User: The target is a carboxymuconolactone decarboxylase family protein.

Target sequence: MQMQNTPNPQSSAGQQAFGDIAPKLAQLSDAVLFDDVWQRPELGARERSLITVAALVALNRLEQLPFHLQLAQRNGVSREQLAELITHLAFYAGWPAAASAVARLREMEE

Starting minibinder sequence: SKRLLREIRKAGEAIFADVMNEQAKKDGKLTPEFVEENIELMKEAMEEISEYYISSGDPEAVENLIIHFATMTGMTVDEFVAALEARGVDLNQ

Predicted starting complex, target first:
Amino acid sequence: MQMQNTPNPQSSAGQQAFGDIAPKLAQLSDAVLFDDVWQRPELGARERSLITVAALVALNRLEQLPFHLQLAQRNGVSREQLAELITHLAFYAGWPAAASAVARLREMEE
Amino acid sequence: SKRLLREIRKAGEAIFADVMNEQAKKDGKLTPEFVEENIELMKEAMEEISEYYISSGDPEAVENLIIHFATMTGMTVDEFVAALEARGVDLNQ
């Protein structure tokens, strides 16, 4: 067997984050946040990624930040633009949170 | 006063070092060398900002310096004021 051992092929960010202990929260995160809210046309995915990264940096939510830095790149935000976003936020959200965000950006490969 | 602005700068530098060290306690990706570099850069920035207000003649210089430093440390104004007072800075002069 397989393998099932492979994960369910559907995209599963909520399932990966919460599915082992909070499967309903995982289902709601995937169905409502990623499959509905993120897909709504009133803001594009690039703009949603910039807003999300900024909120995670400002609120010091460091565990979620690597996922959203990568998603922002997939949504068209360059590594250089992410560095500029973090630089901007150091002067509005505070330097300590920005320093932690820089540490995550440094670990990303182009 | 110029004296009070210099007291706020010195206390603000110490407060910033404290917030960076607290960030490093909760974030193991911040190496001691990186933390020290950021503390030294911010001390230089805080000195430049305080000297701007010292030389400006701005009647609101103390308030504006406090707001500026609170933002840089990631604190609310009330939190930063409390931290200054805890370090012996008398803001009622």

Reply: Every structure and change in binding discussed here is a computed prediction, not a laboratory measurement.

User: The first trial swaps the binder's K to R at position 26 and T to N at position 71. Predict which way affinity shifts.

Reply: Upward; predicted affinity rises, and this becomes the current lead. In the binder's third helix, T71 rests against target Y92, whereas N71 makes a backbone-to-backbone hydrogen bond with target G94. Binder M20 and M72 also gain packing against target W95 and F91, respectively. Position 26 only grazes target N60 either way, so N71 seems the likelier cause, though neither swap is tested alone.

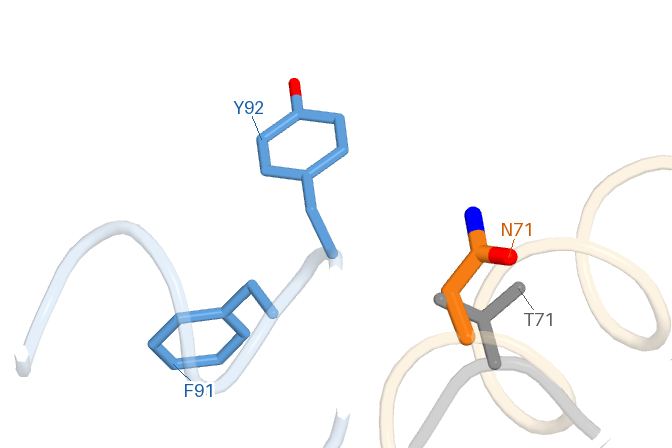
T to N at position 71, with the old side chain gray, the new one orange, and target F91 and Y92 blue. Each close-up shows one of several predicted models, with close polar atoms joined by dashes; the discussion ignores those that don't recur across predictions.

User: Is D to M at position 27, with M to N at position 42, harmful or helpful to the complex?

Reply: Very harmful, by prediction. In the current lead, loop residue D27 lies against target L62, hydrogen-bonds to S100 and forms a salt bridge with R104, while the second helix's M42 covers target W95. The variant cannot be placed reliably on the target. Losing a charge and a nonpolar contact together may explain that.

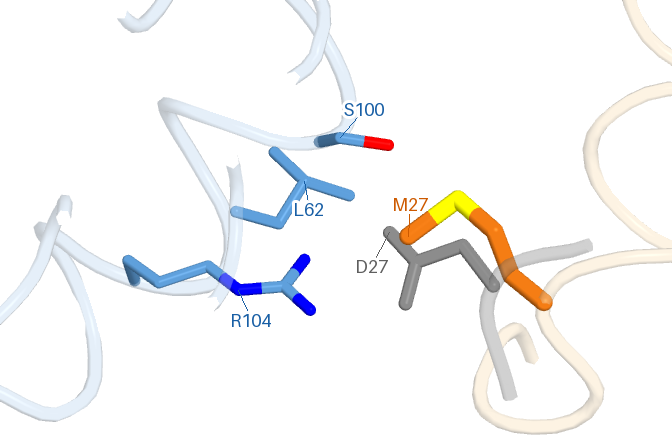
D to M at position 27, overlaid on the earlier design's pose, with target L62, S100 and R104.

User: Help me understand how Q to L at position 23 affects recognition of the target.

Reply: Recognition is predicted to suffer. Q23, in the binder's first helix, hydrogen-bonds to target N60 and S100 while leaning on P96. Leucine keeps the P96 contact but has no amide to make those bonds, which probably explains the drop. Some packing against target W95, L62 and A99 also disappears.

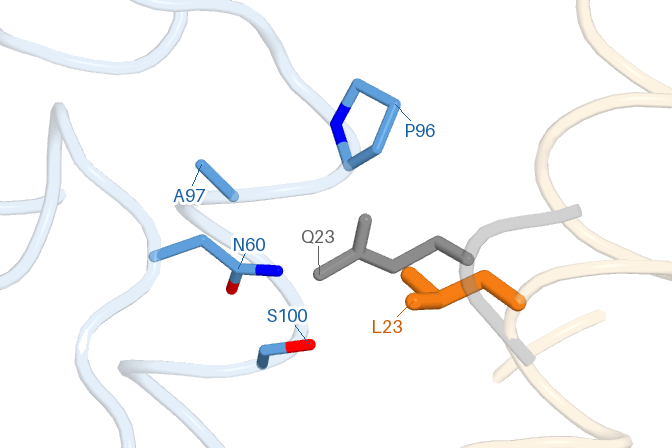
Q to L at position 23, with target N60, P96, A97 and S100.

User: Tell me if F to Y at position 34, with N to H at position 71, compromises binding.

Reply: No, predicted binding is about the same, and the current lead stays. In the binder's second helix, Y34 keeps phenylalanine's contact with target A99 and adds a hydrogen bond to its backbone, but gives up V102. Binder H71 retains the backbone bond to target G94. The gains and losses may roughly cancel.

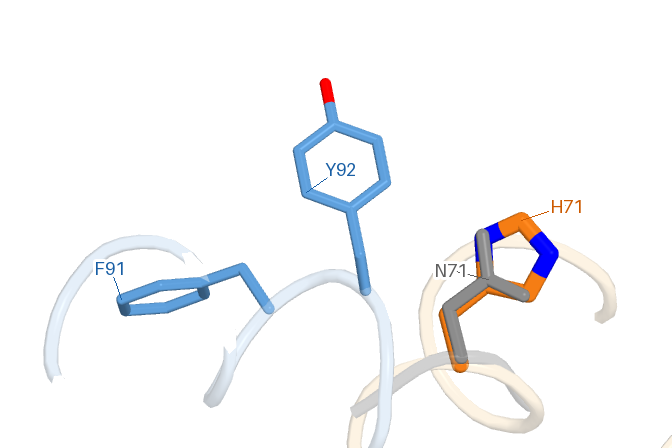
N to H at position 71, beside target F91 and Y92.

User: Which direction does affinity move with F to W at position 16 and N to Y at position 71?

Reply: Sharply downward in the prediction. In the current lead, F16 on the first helix meets target W95, and N71 bonds to target G94. No dependable bound arrangement emerges for the variant. Both replacements are larger, so crowding is plausible, but the blame cannot be divided.

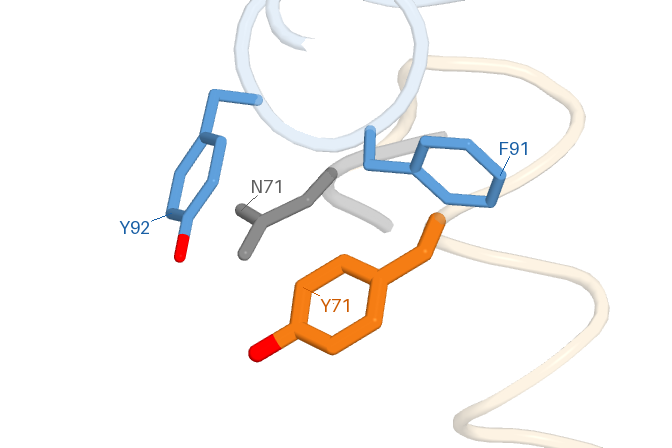
N to Y at position 71, beside target F91 and Y92.

User: What's the likely effect of Q to Y at position 23 and L to V at position 41?

Reply: Likely a loss in predicted binding. Binder Y23 lies against target P96 and A97 but lacks glutamine's hydrogen bonds to N60 and S100. On the second helix, V41 reaches target W95, where L41 has no consistent contact. Binder N71 also loses its bond to target G94. The added packing apparently does not repay the lost polar contacts.

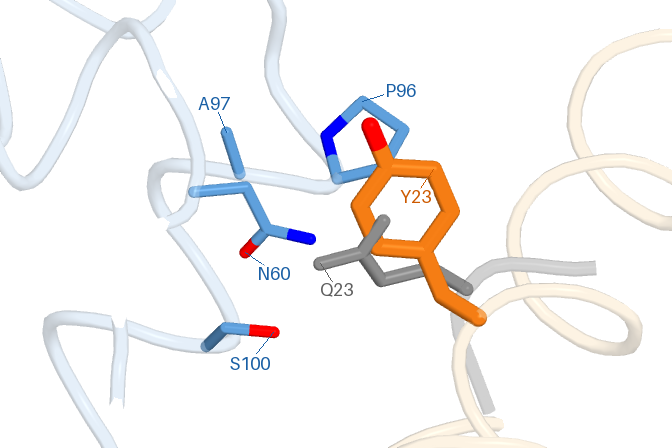
Q to Y at position 23, with target N60, P96, A97 and S100.

User: Predict the shift in affinity from F to M at position 16 and N to Q at position 38.

Reply: Upward; affinity is expected to rise, and both swaps join the current lead. Binder M16 touches target W95 as phenylalanine does. On the second helix, Q38 keeps asparagine's hydrogen bond to W95 without its packing. Binder L41, A45 and M72 now close around that tryptophan, although M20 loses touch with it. A flexible methionine and a longer amide may together let the ring settle better.

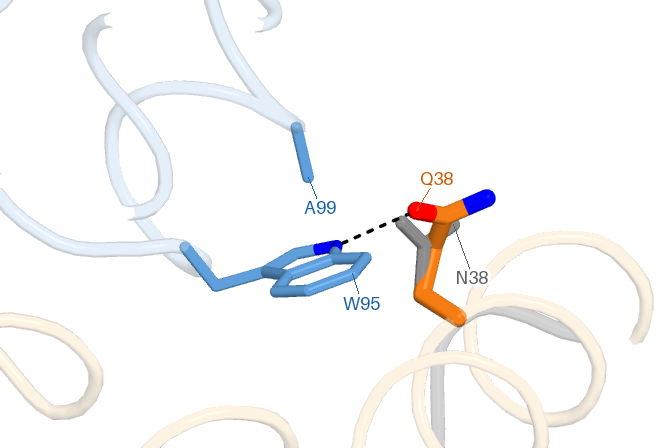
N to Q at position 38, with target W95 and A99.

User: Is V to L at position 19 helpful or harmful?

Reply: Neither; it is modelled as roughly neutral and is not kept. V19, on the binder's first helix, sits against target P96, which leucine only brushes. Binder M16 picks up contact with P96, perhaps compensating, while binder L30 loses target A99.

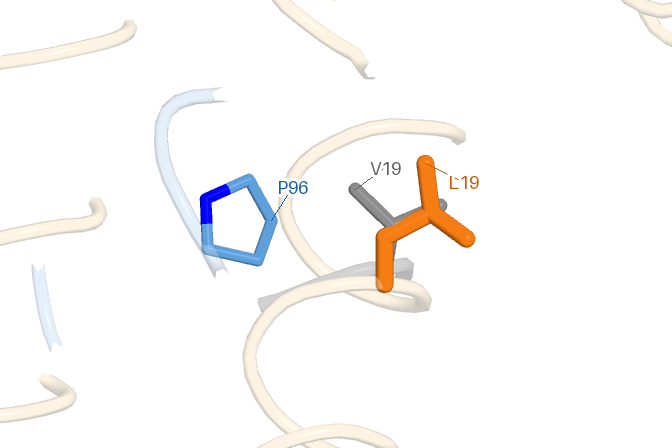
V to L at position 19, beside target P96.

User: How do Q to V at position 23 and N to Y at position 71 affect recognition?

Reply: Predicted recognition suffers. Binder V23 only skims target P96 and S100, with no hydrogen bonds to N60 or S100. Binder Y71 holds the backbone bond to target G94 but loses the Y92 packing that N71 has in the current lead. The result fits a need for glutamine at position 23, though either swap could contribute.

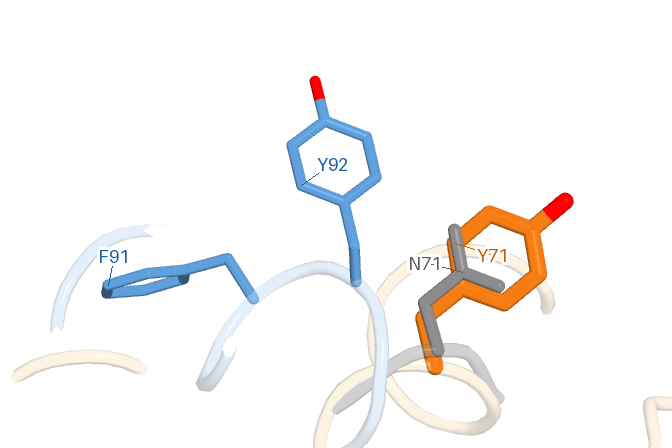
N to Y at position 71, with target F91 and Y92.

User: Tell me whether Q to R at position 38 and A to L at position 45 compromise binding.

Reply: Yes, predicted binding is severely compromised. Binder Q38 and A45 both face target W95 from the second helix, one hydrogen-bonding and the other packing. The variant's placement is too uncertain to show new contacts. Extra bulk and a positive charge may be more than that snug site accommodates.

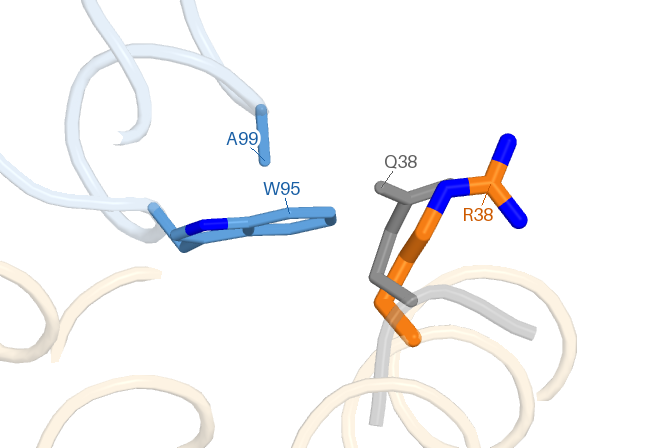
Q to R at position 38, with target W95 and A99.

User: Which way does affinity move with D to L at position 27?

Reply: Steeply downward, as computed, leaving no trustworthy model of the complex. Leucine resembles aspartate in shape, but its side chain can neither hydrogen-bond to target S100 nor pair with R104. Since this swap comes alone, it suggests that the binder's loop depends on the carboxylate.

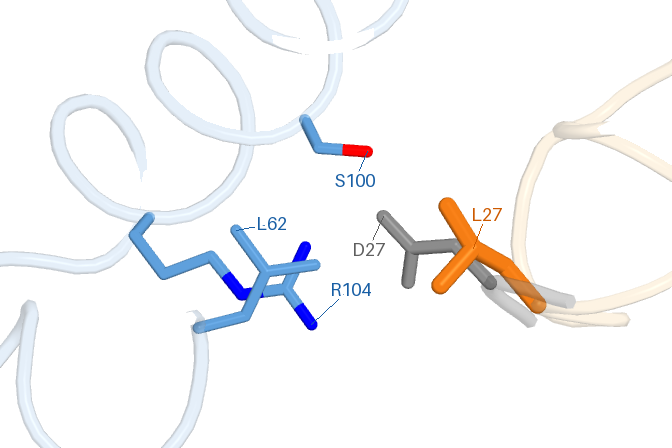
D to L at position 27, overlaid on the earlier design's pose, with target L62, S100 and R104.

User: What's the likely effect of M to A at position 42?

Reply: Likely a gain in predicted binding, making this the current lead. Binder A42 still touches target W95 despite its shorter side chain. Binder M20 regains W95 and binder A45 reaches target F91, while contacts from M20 to target A99 and from binder L41 to W95 lapse. Trimming the side chain may let the second helix seat more comfortably.

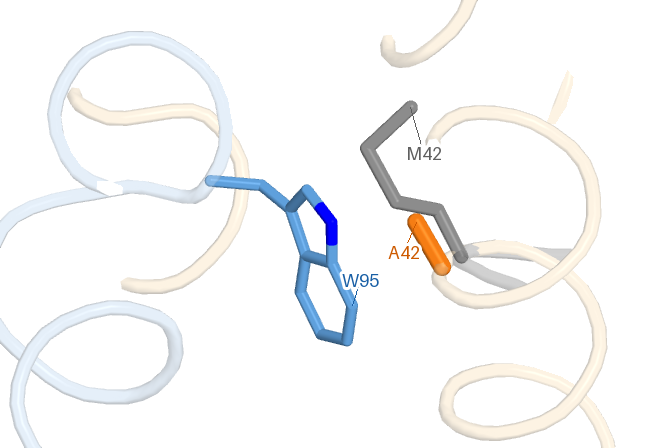
M to A at position 42, beside target W95.

User: Predict how affinity shifts with D to T at position 27 and T to M at position 73.

Reply: Downward; predicted affinity drops. Binder T27 stays against target L62 but loses the S100 hydrogen bond and the R104 salt bridge. Position 73, on the third helix, hardly reaches target G94 and P96 with either residue, so the missing aspartate is the likelier cause.

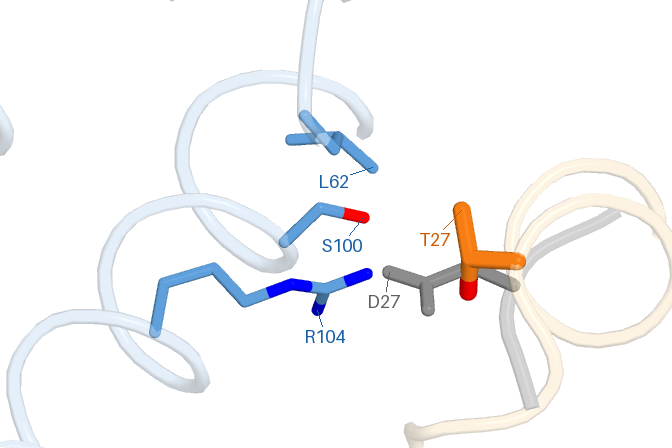
D to T at position 27, with target L62, S100 and R104.

User: Are K to V at position 29 and A to M at position 42 harmful or helpful together?

Reply: Harmful, the prediction says. In the binder's loop, K29 lies along target R104 and E107 and forms a salt bridge with E107; valine keeps only the R104 contact. Binder M42 still meets target W95, as L41 again does, but restoring methionine undoes a favorable swap. The loss therefore cannot be pinned on the salt bridge.

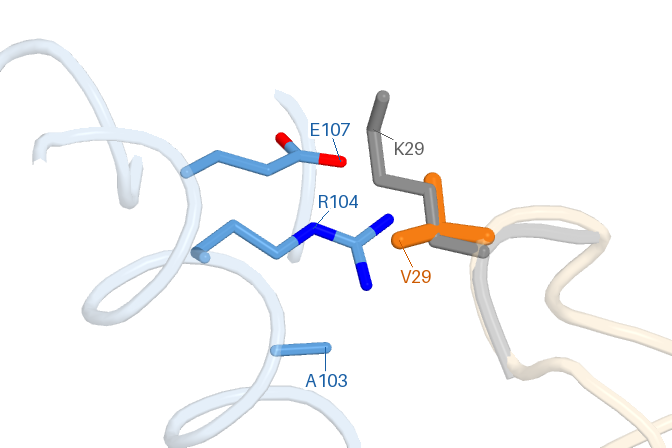
K to V at position 29, with target A103, R104 and E107.

User: I wonder what L to G at position 30 and N to I at position 71 do to recognition.

Reply: Modelled recognition suffers greatly. The binder's loop residue L30 rests on target A99, whereas glycine makes no lasting contact. Binder I71 touches target Y92 but lacks the backbone bond to G94. Binder Q38 also loses its hydrogen bond to target W95, and binder A45 and F34 lose their packing on target W95 and A99, respectively. Together the swaps seem to unsettle the middle of the interface.

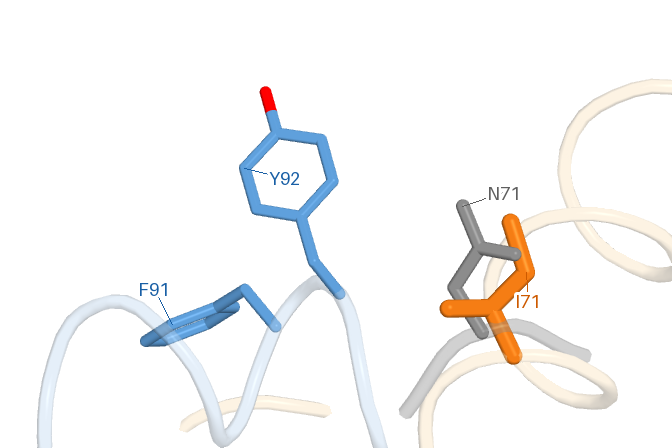
N to I at position 71, beside target F91 and Y92.

User: Tell me if D to I at position 27 compromises binding.

Reply: Yes, predicted binding is compromised. Isoleucine preserves the packing against target L62 but loses the polar links to S100 and R104, so nonpolar contact alone appears insufficient. The contacts do not explain why it costs less than leucine does.

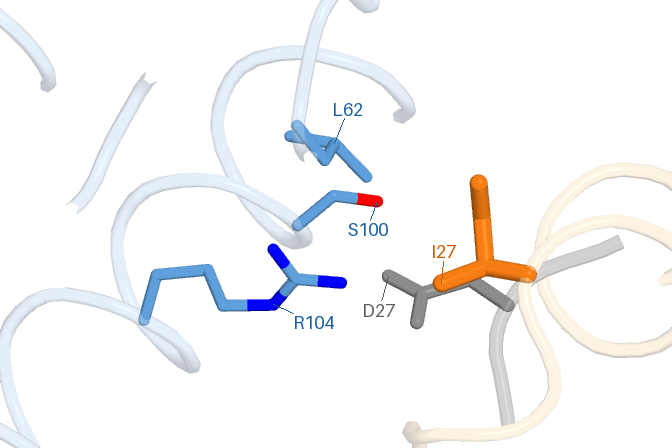
D to I at position 27, with target L62, S100 and R104.

User: Where does affinity move with R to E at position 26 and T to M at position 73?

Reply: Nowhere much; predicted affinity stays put, as does the current lead. Binder R26, on the first helix, only grazes target N60, and E26 has no stable partner. Position 73 remains at the fringe of target G94 and P96. Such marginal contact probably explains why even a charge reversal is tolerated.

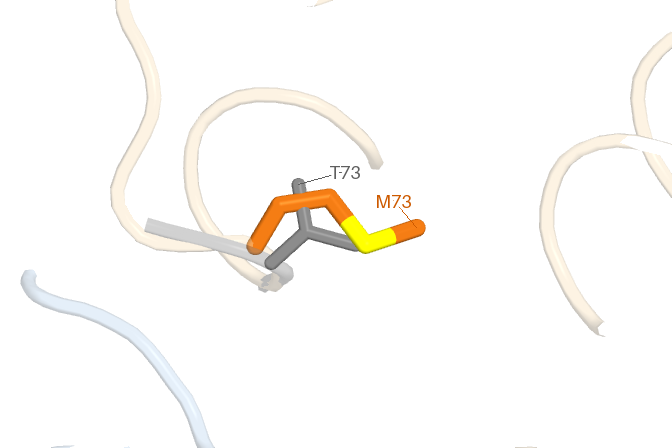
T to M at position 73, with no target residue near enough to draw.

User: What's the likely effect of K to W at position 29 and M to Y at position 72?

Reply: Likely no real change in predicted binding, so neither swap is kept. Binder W29 forfeits the salt bridge but spreads across target A103, R104 and E107, perhaps an even trade. On the third helix, Y72 keeps methionine's contact with target F91 and its backbone bond to W95, though it no longer presses against that tryptophan.

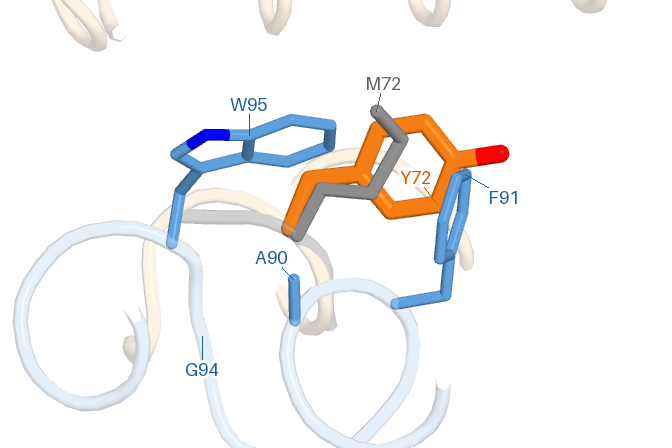
M to Y at position 72, with target A90, F91, G94 and W95.

User: Which design is best overall?

Reply: The current lead, which is predicted to bind far better than the start. It carries F to M at position 16, K to R at position 26, N to Q at position 38, M to A at position 42 and T to N at position 71.

Its sequence: SKRLLREIRKAGEAIMADVMNEQAKRDGKLTPEFVEEQIELAKEAMEEISEYYISSGDPEAVENLIIHFANMTGMTVDEFVAALEARGVDLNQ

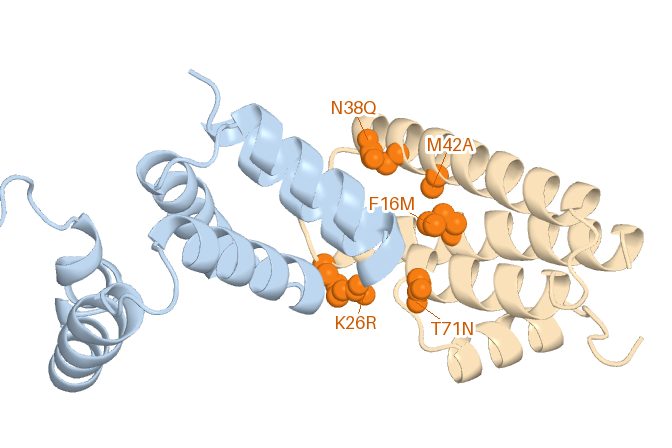
The whole final complex, with the target pale blue, the binder pale orange and side chains that differ from the start as orange spheres.

User: What does this target want from a binder?

Reply: The predictions favor a close but uncrowded nonpolar surround for target W95 and P96. Binder M16, V19 and M20 supply it from the first helix, small A42 and A45 from the second, and M72 from the third, while Q38 hydrogen-bonds to the tryptophan. Binder positions 71 and 72 add backbone bonds to target G94 and W95, which survive several different side chains. Binder L30 and F34 cover target A99.

They also favor specific polar partners: glutamine at binder position 23 for target N60 and S100, and aspartate at position 27 for target S100 and R104. Every variant replacing either fares worse. Binder positions 26 and 73 look permissive, and position 29 appears to accept lysine or tryptophan.

The predictions argue most clearly against trading binder Q23 or D27 for nonpolar side chains, and against methionine in place of alanine at position 42. Less certainly, because those swaps come in pairs, they disfavor extra bulk at positions 16, 38 and 45, glycine at 30 and isoleucine at 71.